The target is a Dabb family protein from Larkinella.

Target sequence: MFVHTVYFWLNNPGSDDDRQALRAGLETLKGITHFEALYIGKPADTRRPVIDHSYDWSLTYVFRDQAAHDAYQEDPIHLKFVETCARYWSKVQVYDAVE

Starting antibody Fv, with heavy (HC) and light (LC) chains each numbered sequentially: VH: EVQLVQSGAEVKKPGSSVKVSCKASGGKFRAYAISWVRQAPGQGLEWMGVITGDNGDTDYAQKFQGRVTITADESTSTAYMELSSLRSEDTAVYYCARDQIFFRDFIFQYWGQGTLVTVSS VL: NFMLTQPHSVSESPGKTVTISCTRSSGDIASSGVQWYQQRPGSAPTTVIYRDSKRPSGVPDRFSGSIDSSSNSASLTISGLKTEDEADYYCQSDDSRTNTVVFGGGTKLTVL

The predicted pose of the binder on its target:
């Protein structure tokens, strides 16, 4: 399995409109069919110092392998998401993991 | 349409510095990385370094570490490469090239037209 | 970093097939994608193969790419050679641990 996790920080974290627009963009990624599992979330109510809850949205994909992840990256839906939504975030952090 | 338009040719003396610009159009600048690649006359392509549009992080080829500085201005979608302590061996065409930060690998789909820098006394 | 070694030049007749090799000096050739660029004199490079074997839109299917783990190498194959294929060809990969890019030394293809 190839686990692809992305955390997004908004440019304007006080803007509910921007928060909802980015979430709507993330929802469009469900149209890409190369994944085994997909999860879109927000920080949980956990506060210990080791826990980073400063991000606004999380995106977790589980892919069968790296080739499925490559197909996701190249998908027109993913390319359009980046083009239309990059203006909403100030930072993106990616963690890719394999067993 | 994606375009990378570079600044014009320069003639420099040894010991001076040069700063080449690369204006990117098409797409959101912070979704991309800009690399600089040079080519001396009759020689191959040589990667110099990269700046990531999202956060401004840079990485440099070891050969150029300490002499090259890559910067960007997101508001104008322009990347800059400055090479210091110029020598005659730095005479080359300097290209900028663009890839996506979300791809796992460097795929240079778009290239600037190149900027000739001539270092002579 | 590793090095990518290409033959300095290759030549072949129109209509024939040529293969240009790209051998990685250390680490696995399969650990990152291999790109191939065509460069005509006086022009910027253009991509003919990416991620080992994929063709960008507009690149003829007579261009193909492959990798071979046993020789730790990549190959660009051009079938049905045309005089317009005469150019310099560069392989390229990256070192993900250092976030750096490596180009091969380049191969001059002559179509006689």
């Amino acid at each position: 399995m190839f686990v692809h996790t992305v955390y997004f920080w908004l440019n304007n974290p006080g803007s509910d409109d921007d928060r909802q627009a980015l979430r709507a963009g993330l929802e469009t990624l469900k149209g890409i069919t190369h994944f085994e599992a997909l999860y879109i979330g927000k920080p949980a109510d956990t506060r210990r110092p080791v826990i980073d809850h400063s991000y606004d949205w999380s995106l977790t994909y589980v892919f069968r392998d790296q080739a499925a992840h490559d197909a996701y990256q190249e998908d027109p839906i993913h390319l359009k998401f980046v083009e239309t939504c990059a203006r909403y975030w100030s930072k993106v952090q990616v963690y890719d993991a394999v067993e | 349409e994606v375009q990378l338009v570079q600044s014009g040719a320069e003639v420099k003396k040894p010991g001076s510095s040069v700063k080449v610009s690369c204006k990117a159009s098409g797409g959101k600048f912070r979704a991309y990385a800009i690399s600089w690649v040079r080519q001396a006359p009759g020689q191959g392509l040589e990667w110099m370094g990269v700046i990531t549009g999202d956060n401004g992080d840079t990485d440099y080829a070891q050969k150029f570490q300490g002499r090259v500085t890559i910067t960007a201005d997101e508001s104008t979608s322009t990347a800059y490469m400055e090479l210091s302590s110029l020598r005659s061996e730095d005479t080359a065409v300097y290209y900028c090239a663009r890839d996506q930060i979300f791809f796992r690998d460097f795929i240079f789909q778009y290239w600037g037209q190149g900027t000739l820098v001539t270092v002579s006394s | 970093n590793f090095m990518l070694t290409q033959p300095h030049s290759v030549s072949e007749s129109p209509g024939k097939t040529v293969t240009i090799s790209c051998t990685r000096s250390s680490g696995d050739i399969a650990s990152s994608g291999v790109q191939w660029y065509q460069q005509r004199p006086g022009s910027a490079p253009t991509t003919v193969i990416y991620r080992d074997s994929k063709r960008p839109s507009g690149v003829p299917d007579r261009f193909s790419g492959s990798i071979d783990s046993s020789s730790n190498s990549a190959s660009l194959t051009i079938s049905g050679l045309k005089t317009e294929d005469e150019a310099d060809y560069y392989c390229q990969s990256d070192d993900s641990r250092t976030n750096t890019v490596v180009f091969g030394g380049g191969t001059k293809l002559t179509v006689l």

All structures and binding effects here, however plausible, are computed rather than measured.

## Mutant 1

Problem: LC Y50, a framework residue, packs against target E74 and hydrogen-bonds to it. What does LC Y50→N do?

Solution: The mutation is computed to be unfavorable. No reliable binding pose emerges, so there are no new contacts to examine. Asparagine may be too short to reach E74.

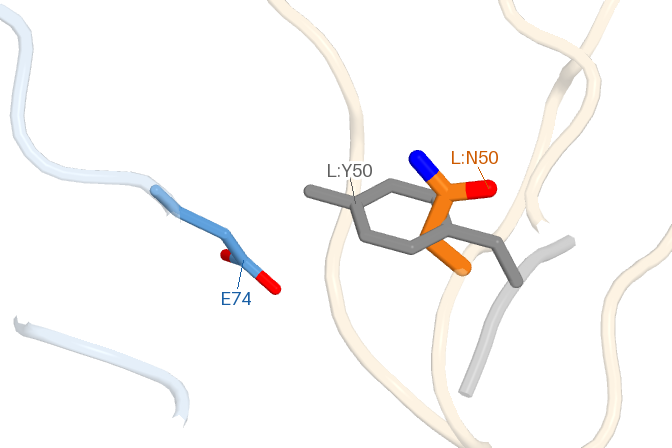
LC Y50→N beside target E74, with the old side chain gray, the new one orange and target residues blue. Dashes in these pictures mark polar contacts in a single prediction; the text goes by what most predictions agree on, which may be fewer bonds.

## Mutant 2

Problem: HC R30 in CDR-H1 rests on target A86 and hydrogen-bonds to the backbone of target W89. How does HC R30→K compare?

Solution: The swap is computed to be neutral, and the reference keeps arginine. Lysine retains the backbone bond and trades the A86 contact for a hydrogen bond to target N11. Either long, positive side chain seems to serve.

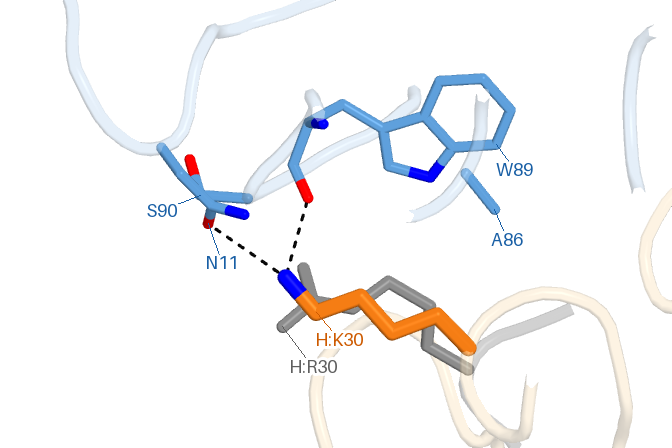
HC R30→K with target N11, A86, W89 and S90.

## Mutant 3

Problem: HC K28 in CDR-H1 lies against target A86 and R87. What follows from reversing its charge with HC K28→E?

Solution: Computed to be favorable, this mutant becomes the reference. HC E28 packs against target E83 and A86, and its backbone hydrogen-bonds to E83. HC Y32 also gains packing and a hydrogen bond with E83. Removing a positive charge near target R87 may let the loop settle against the helix.

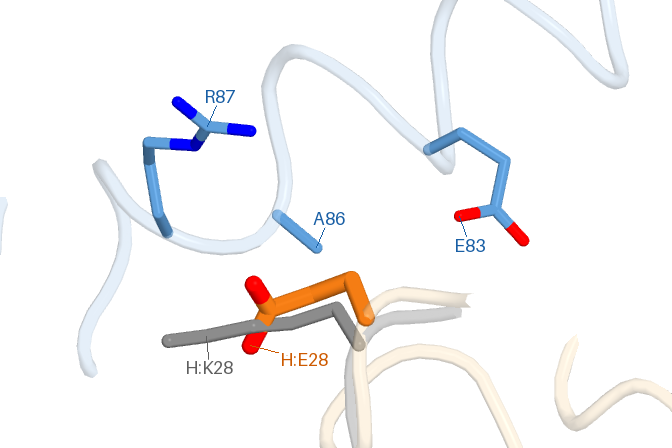
HC K28→E with target E83, A86 and R87.

## Mutant 4

Problem: HC E28 now engages target E83, while nearby HC A31 grazes target V82 and A86. How does HC E28→D + HC A31→T fare?

Solution: The pair is computed to be unfavorable. HC T31 meets V82 and HC D28 meets A86, but HC positions 28 and 32 both lose E83. That loss probably matters, though neither mutation can be blamed individually.

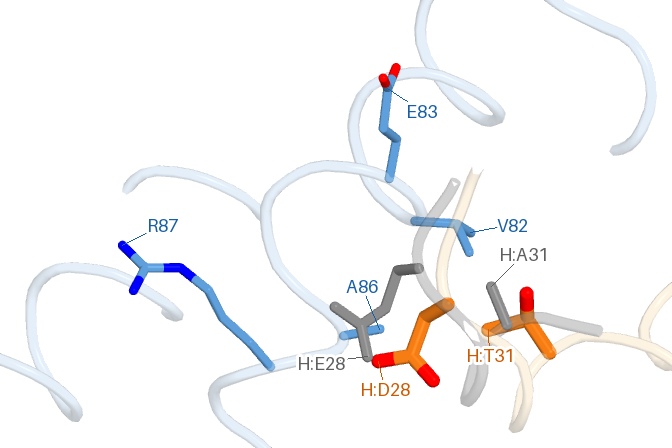
HC E28→D + HC A31→T with target V82, E83, A86 and R87.

## Mutant 5

Problem: LC R51 in CDR-L2 forms salt bridges with target D70 and E74, and hydrogen-bonds to target Q73 and the D70 backbone. What is the effect of LC R51→F?

Solution: Phenylalanine is computed to be unfavorable here. It keeps only the packing against D70, and HC F103 loses target L79, among other shifts. This acidic stretch of helix likely needs a positive partner that can donate hydrogen bonds.

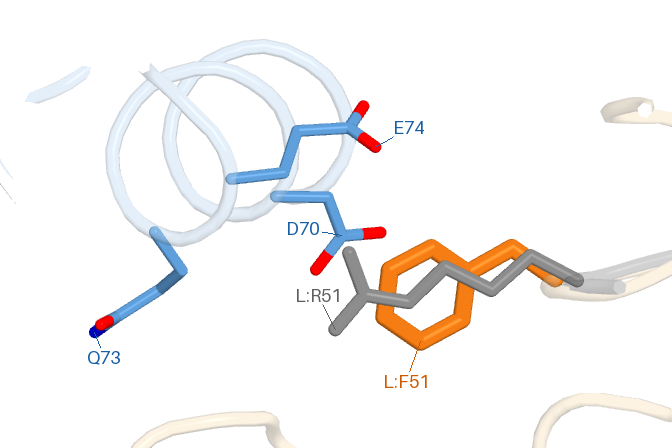
LC R51→F with target D70, Q73 and E74.

## Mutant 6

Problem: In the reference, HC D54 in CDR-H2 only brushes target S90. What happens with HC D54→F?

Solution: The change is computed to be favorable and joins the reference. The ring lies across target W89, S90, K91 and V92, while HC A31 gains packing with target V82. Phenylalanine probably buries nonpolar surface along this strand that a short, charged aspartate leaves uncovered.

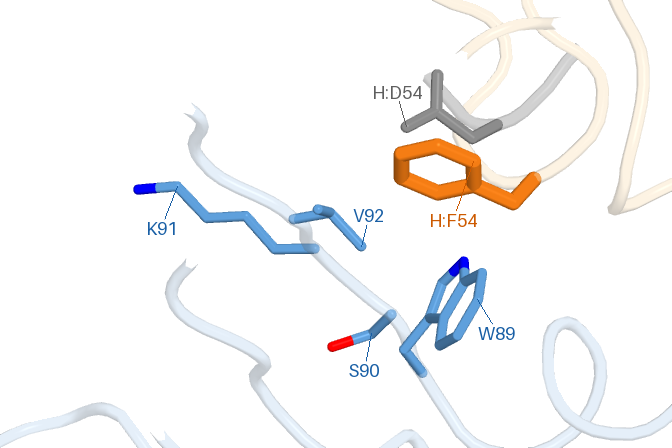
HC D54→F with target W89, S90, K91 and V92.

## Mutant 7

Problem: HC Y32 hydrogen-bonds to target E83, and HC F102 in CDR-H3 sits among target V82, W89, V92 and V94. What does HC Y32→A + HC F102→Y do?

Solution: Together they are computed to be strongly unfavorable. HC A32 makes no lasting contact, and HC Y102 gains a hydrogen bond to W89 but loses V92 and V94. The cost could come from the missing tyrosine, from a hydroxyl in a hydrophobic site, or both.

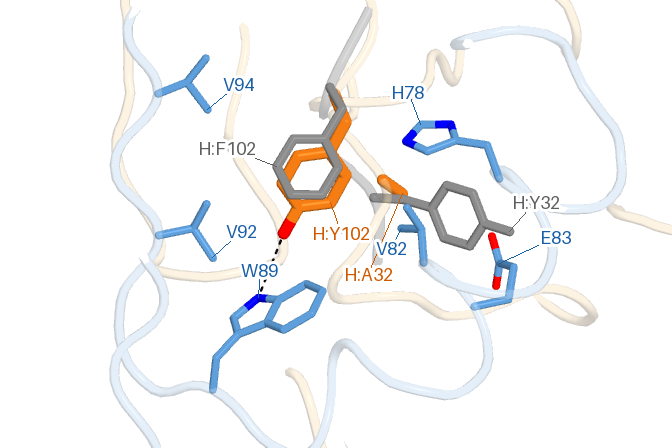
HC Y32→A + HC F102→Y with target H78, V82, E83, W89, V92 and V94.

## Mutant 8

Problem: HC E28 holds target E83 through packing and a backbone hydrogen bond, while HC Q100 in CDR-H3 skims target L79. How does HC E28→S + HC Q100→E compare?

Solution: This combination is computed to be unfavorable. HC S28 scarcely reaches the target, HC E100 has no stable contact, and HC Y32 loses its bond to E83. A negative charge near target L79 and E83 may be unwelcome, but this mutant alone cannot separate the two mutations.

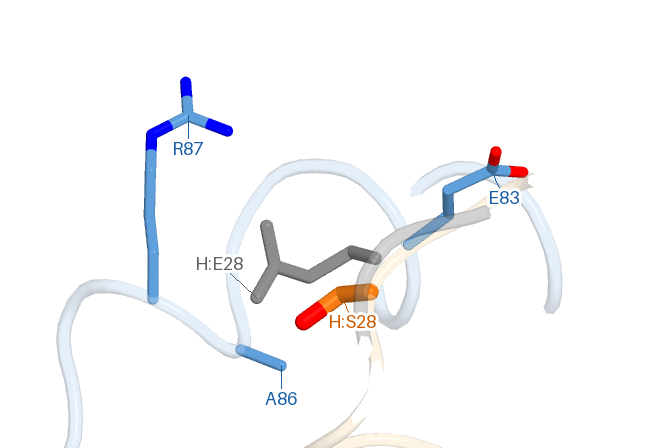
HC E28→S with target E83, A86 and R87.

## Mutant 9

Problem: HC F54 covers target W89 through V92, and LC K54 in CDR-L2 forms a salt bridge with target E74. What comes of HC F54→W + LC K54→Y?

Solution: The result is computed to be highly unfavorable. HC W54 keeps only target S90 and K91, and LC Y54 makes no persistent contact. Poorer packing and the lost salt bridge may both contribute.

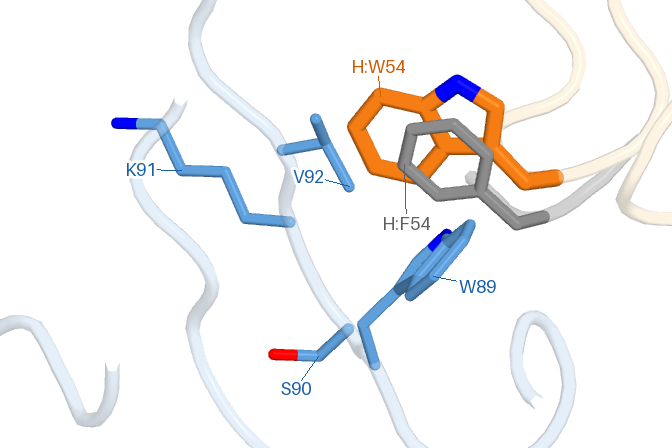
HC F54→W with target W89, S90, K91 and V92.

## Mutant 10

Problem: LC Y50 still packs against target E74 and hydrogen-bonds to it. What does LC Y50→N do in a reference carrying HC E28 and HC F54?

Solution: Again, asparagine is computed to be unfavorable. This time a pose is predicted, with LC N50 lacking any steady target contact, which supports the idea that tyrosine's reach matters.

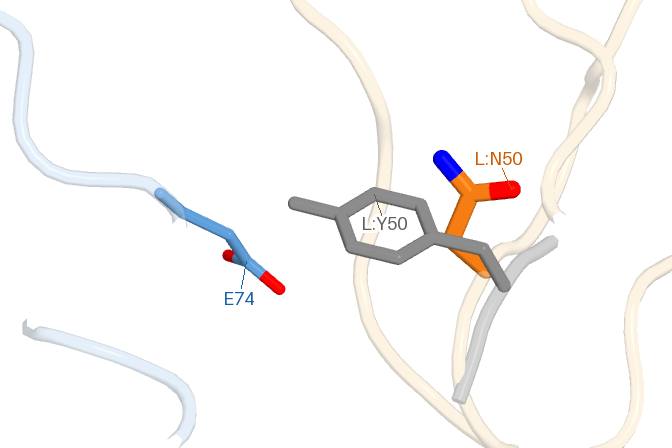
LC Y50→N with target E74.

## Mutant 11

Problem: HC G27 in CDR-H1 makes glancing contact with target E83. How does HC G27→P fare?

Solution: Proline is computed to be unfavorable. It packs against E83 itself, but HC E28 loses its hold on that residue and HC Y32 loses its hydrogen bond. The rigid ring probably prevents a loop shape that glycine allows.

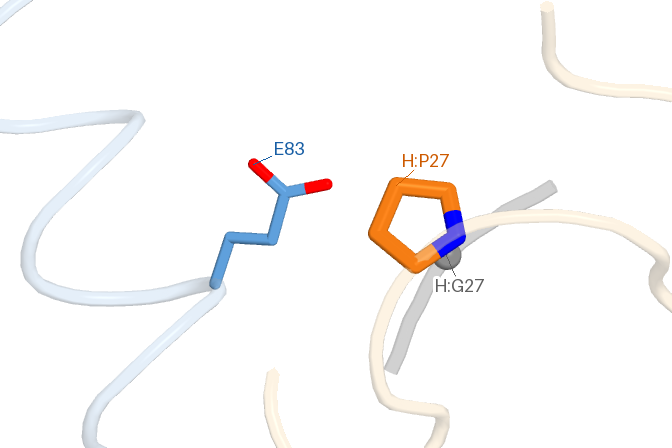
HC G27→P with target E83.

## Mutant 12

Problem: HC E28 engages target E83, and HC Q100 lightly touches target L79. What is the effect of HC E28→S + HC Q100→H?

Solution: This pair is computed to be favorable, and both mutations enter the reference. HC S28 keeps the packing and backbone bond with E83, and HC H100 only skims L79, so the contacts do not explain the gain. Mutant 8 differs only at HC position 100, so histidine is preferred to glutamate there, perhaps because it avoids a negative charge. Serine's own contribution remains unknown.

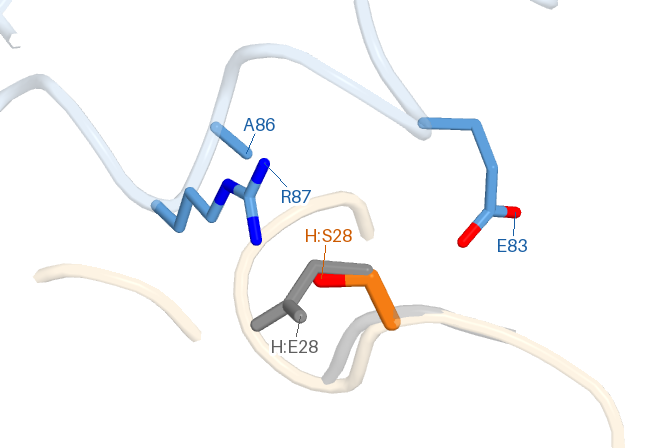
HC E28→S with target E83, A86 and R87.

## Mutant 13

Problem: HC F54 lies across target W89 through V92. What does HC F54→W do by itself?

Solution: Even alone, it is computed to be strongly unfavorable. Tryptophan touches the same four residues, and HC H100 gains packing with target L79 and V82, so the contacts offer no explanation. The larger ring may fit only with strain.

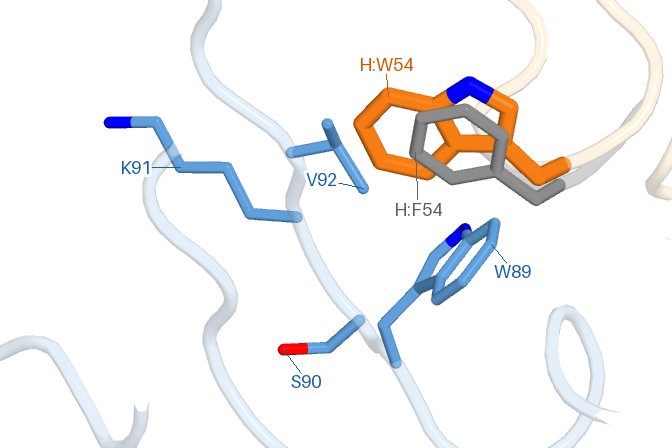
HC F54→W with target W89, S90, K91 and V92.

## Mutant 14

Problem: HC F54→L puts an aliphatic side chain where the ring meets target W89 through V92. How does it compare?

Solution: Leucine is computed to be unfavorable. It merely grazes target W89, S90 and V92, while HC R30 loses its bond to the target A86 backbone and HC A31 loses target V82. Hydrophobicity seems insufficient without phenylalanine's size and flat shape.

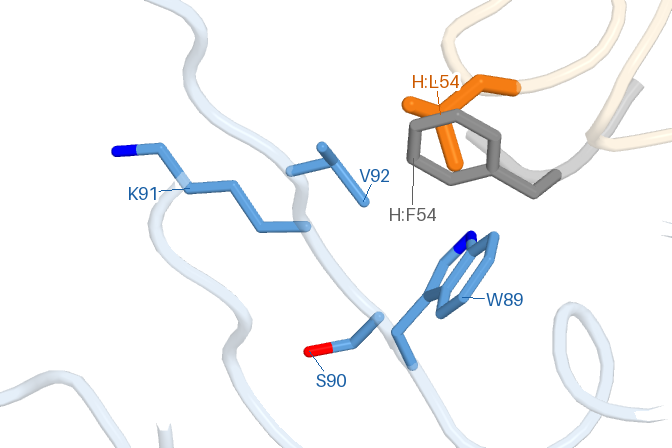
HC F54→L with target W89, S90, K91 and V92.

## Mutant 15

Problem: HC R30 hydrogen-bonds to the backbones of target A86 and W89, and HC A31 rests on target V82. What happens with HC R30→V + HC A31→M?

Solution: The mutant is computed to be very unfavorable, and its pose is too uncertain to interpret. Valine cannot supply arginine's side-chain hydrogen bonds and methionine may crowd V82, so either could be responsible.

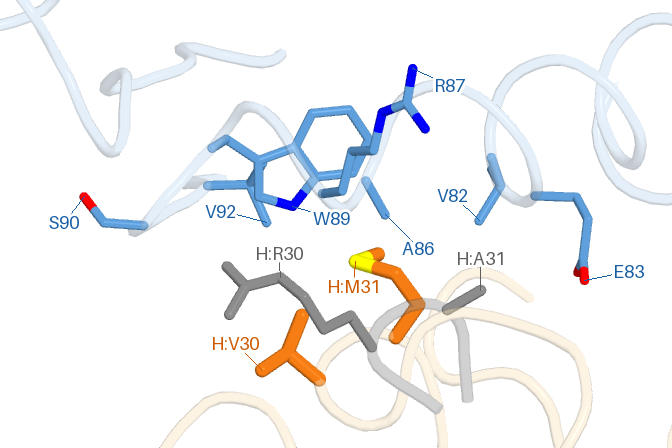
HC R30→V + HC A31→M with target V82, E83, A86, R87, W89, S90 and V92.

## Mutant 16

Problem: HC F102 nestles among target H78, V82, W89, V92 and V94, while LC K54 pairs with target E74. What does HC F102→S + LC K54→S do?

Solution: The two serines are computed to be strongly unfavorable, and no dependable model of the complex results. They presumably remove both a hydrophobic anchor and a salt bridge, whose separate costs are unknown.

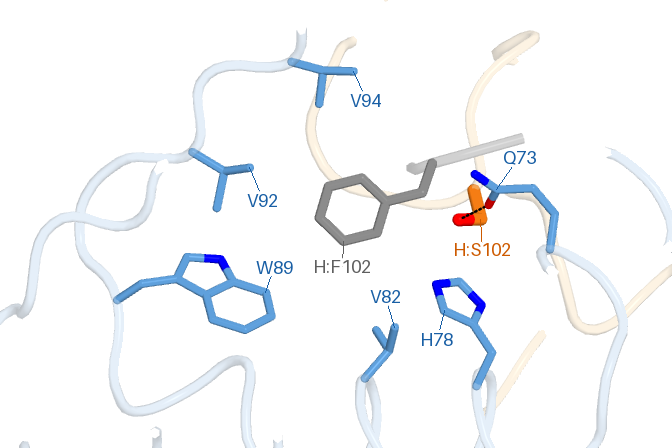
HC F102→S with target Q73, H78, V82, W89, V92 and V94.

## What the predictions favor

The best design is mutant 12, which carries HC K28→S + HC D54→F + HC Q100→H relative to the start. Its binding is computed to be far more favorable than the start's, and its interface is modelled with moderate confidence.

Final sequence: VH: EVQLVQSGAEVKKPGSSVKVSCKASGGSFRAYAISWVRQAPGQGLEWMGVITGFNGDTDYAQKFQGRVTITADESTSTAYMELSSLRSEDTAVYYCARDHIFFRDFIFQYWGQGTLVTVSS VL: NFMLTQPHSVSESPGKTVTISCTRSSGDIASSGVQWYQQRPGSAPTTVIYRDSKRPSGVPDRFSGSIDSSSNSASLTISGLKTEDEADYYCQSDDSRTNTVVFGGGTKLTVL

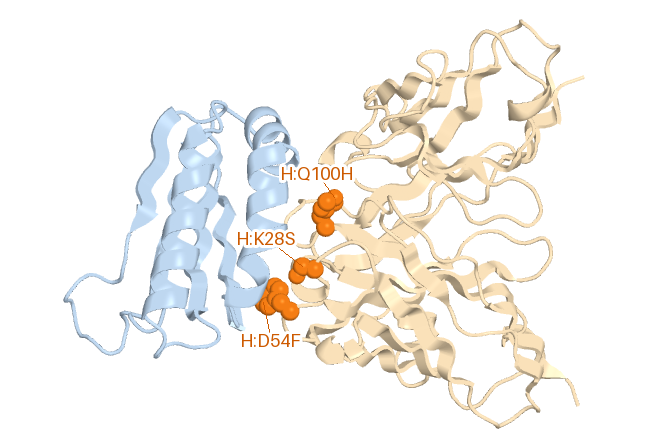
The final complex, with the target pale blue, the binder pale orange and side chains that differ from the start as orange spheres.

Around target V82, W89 and V92, the predictions favor phenylalanines at HC 54 and HC 102. The evidence is clearest at HC 54, where phenylalanine outperforms aspartate, leucine and tryptophan. HC F102 changes only in double mutants, so its importance is inferred.

Acidic target D70 and E74 are best met by positive charges and hydrogen-bond donors with enough reach. Single mutations support LC R51 and LC Y50, while LC K54 and HC R104 add modelled salt bridges.

Along target E83 to W89, the favored CDR-H1 has glycine at HC 27, arginine or lysine at HC 30, and probably alanine at HC 31 and tyrosine at HC 32. At HC 28, glutamate is preferred to lysine, and serine does well alongside HC H100.

The predictions argue against stiffening CDR-H1 at HC 27, placing glutamate at HC 100, enlarging or shrinking HC F54, and stripping target D70 and E74 of their polar partners.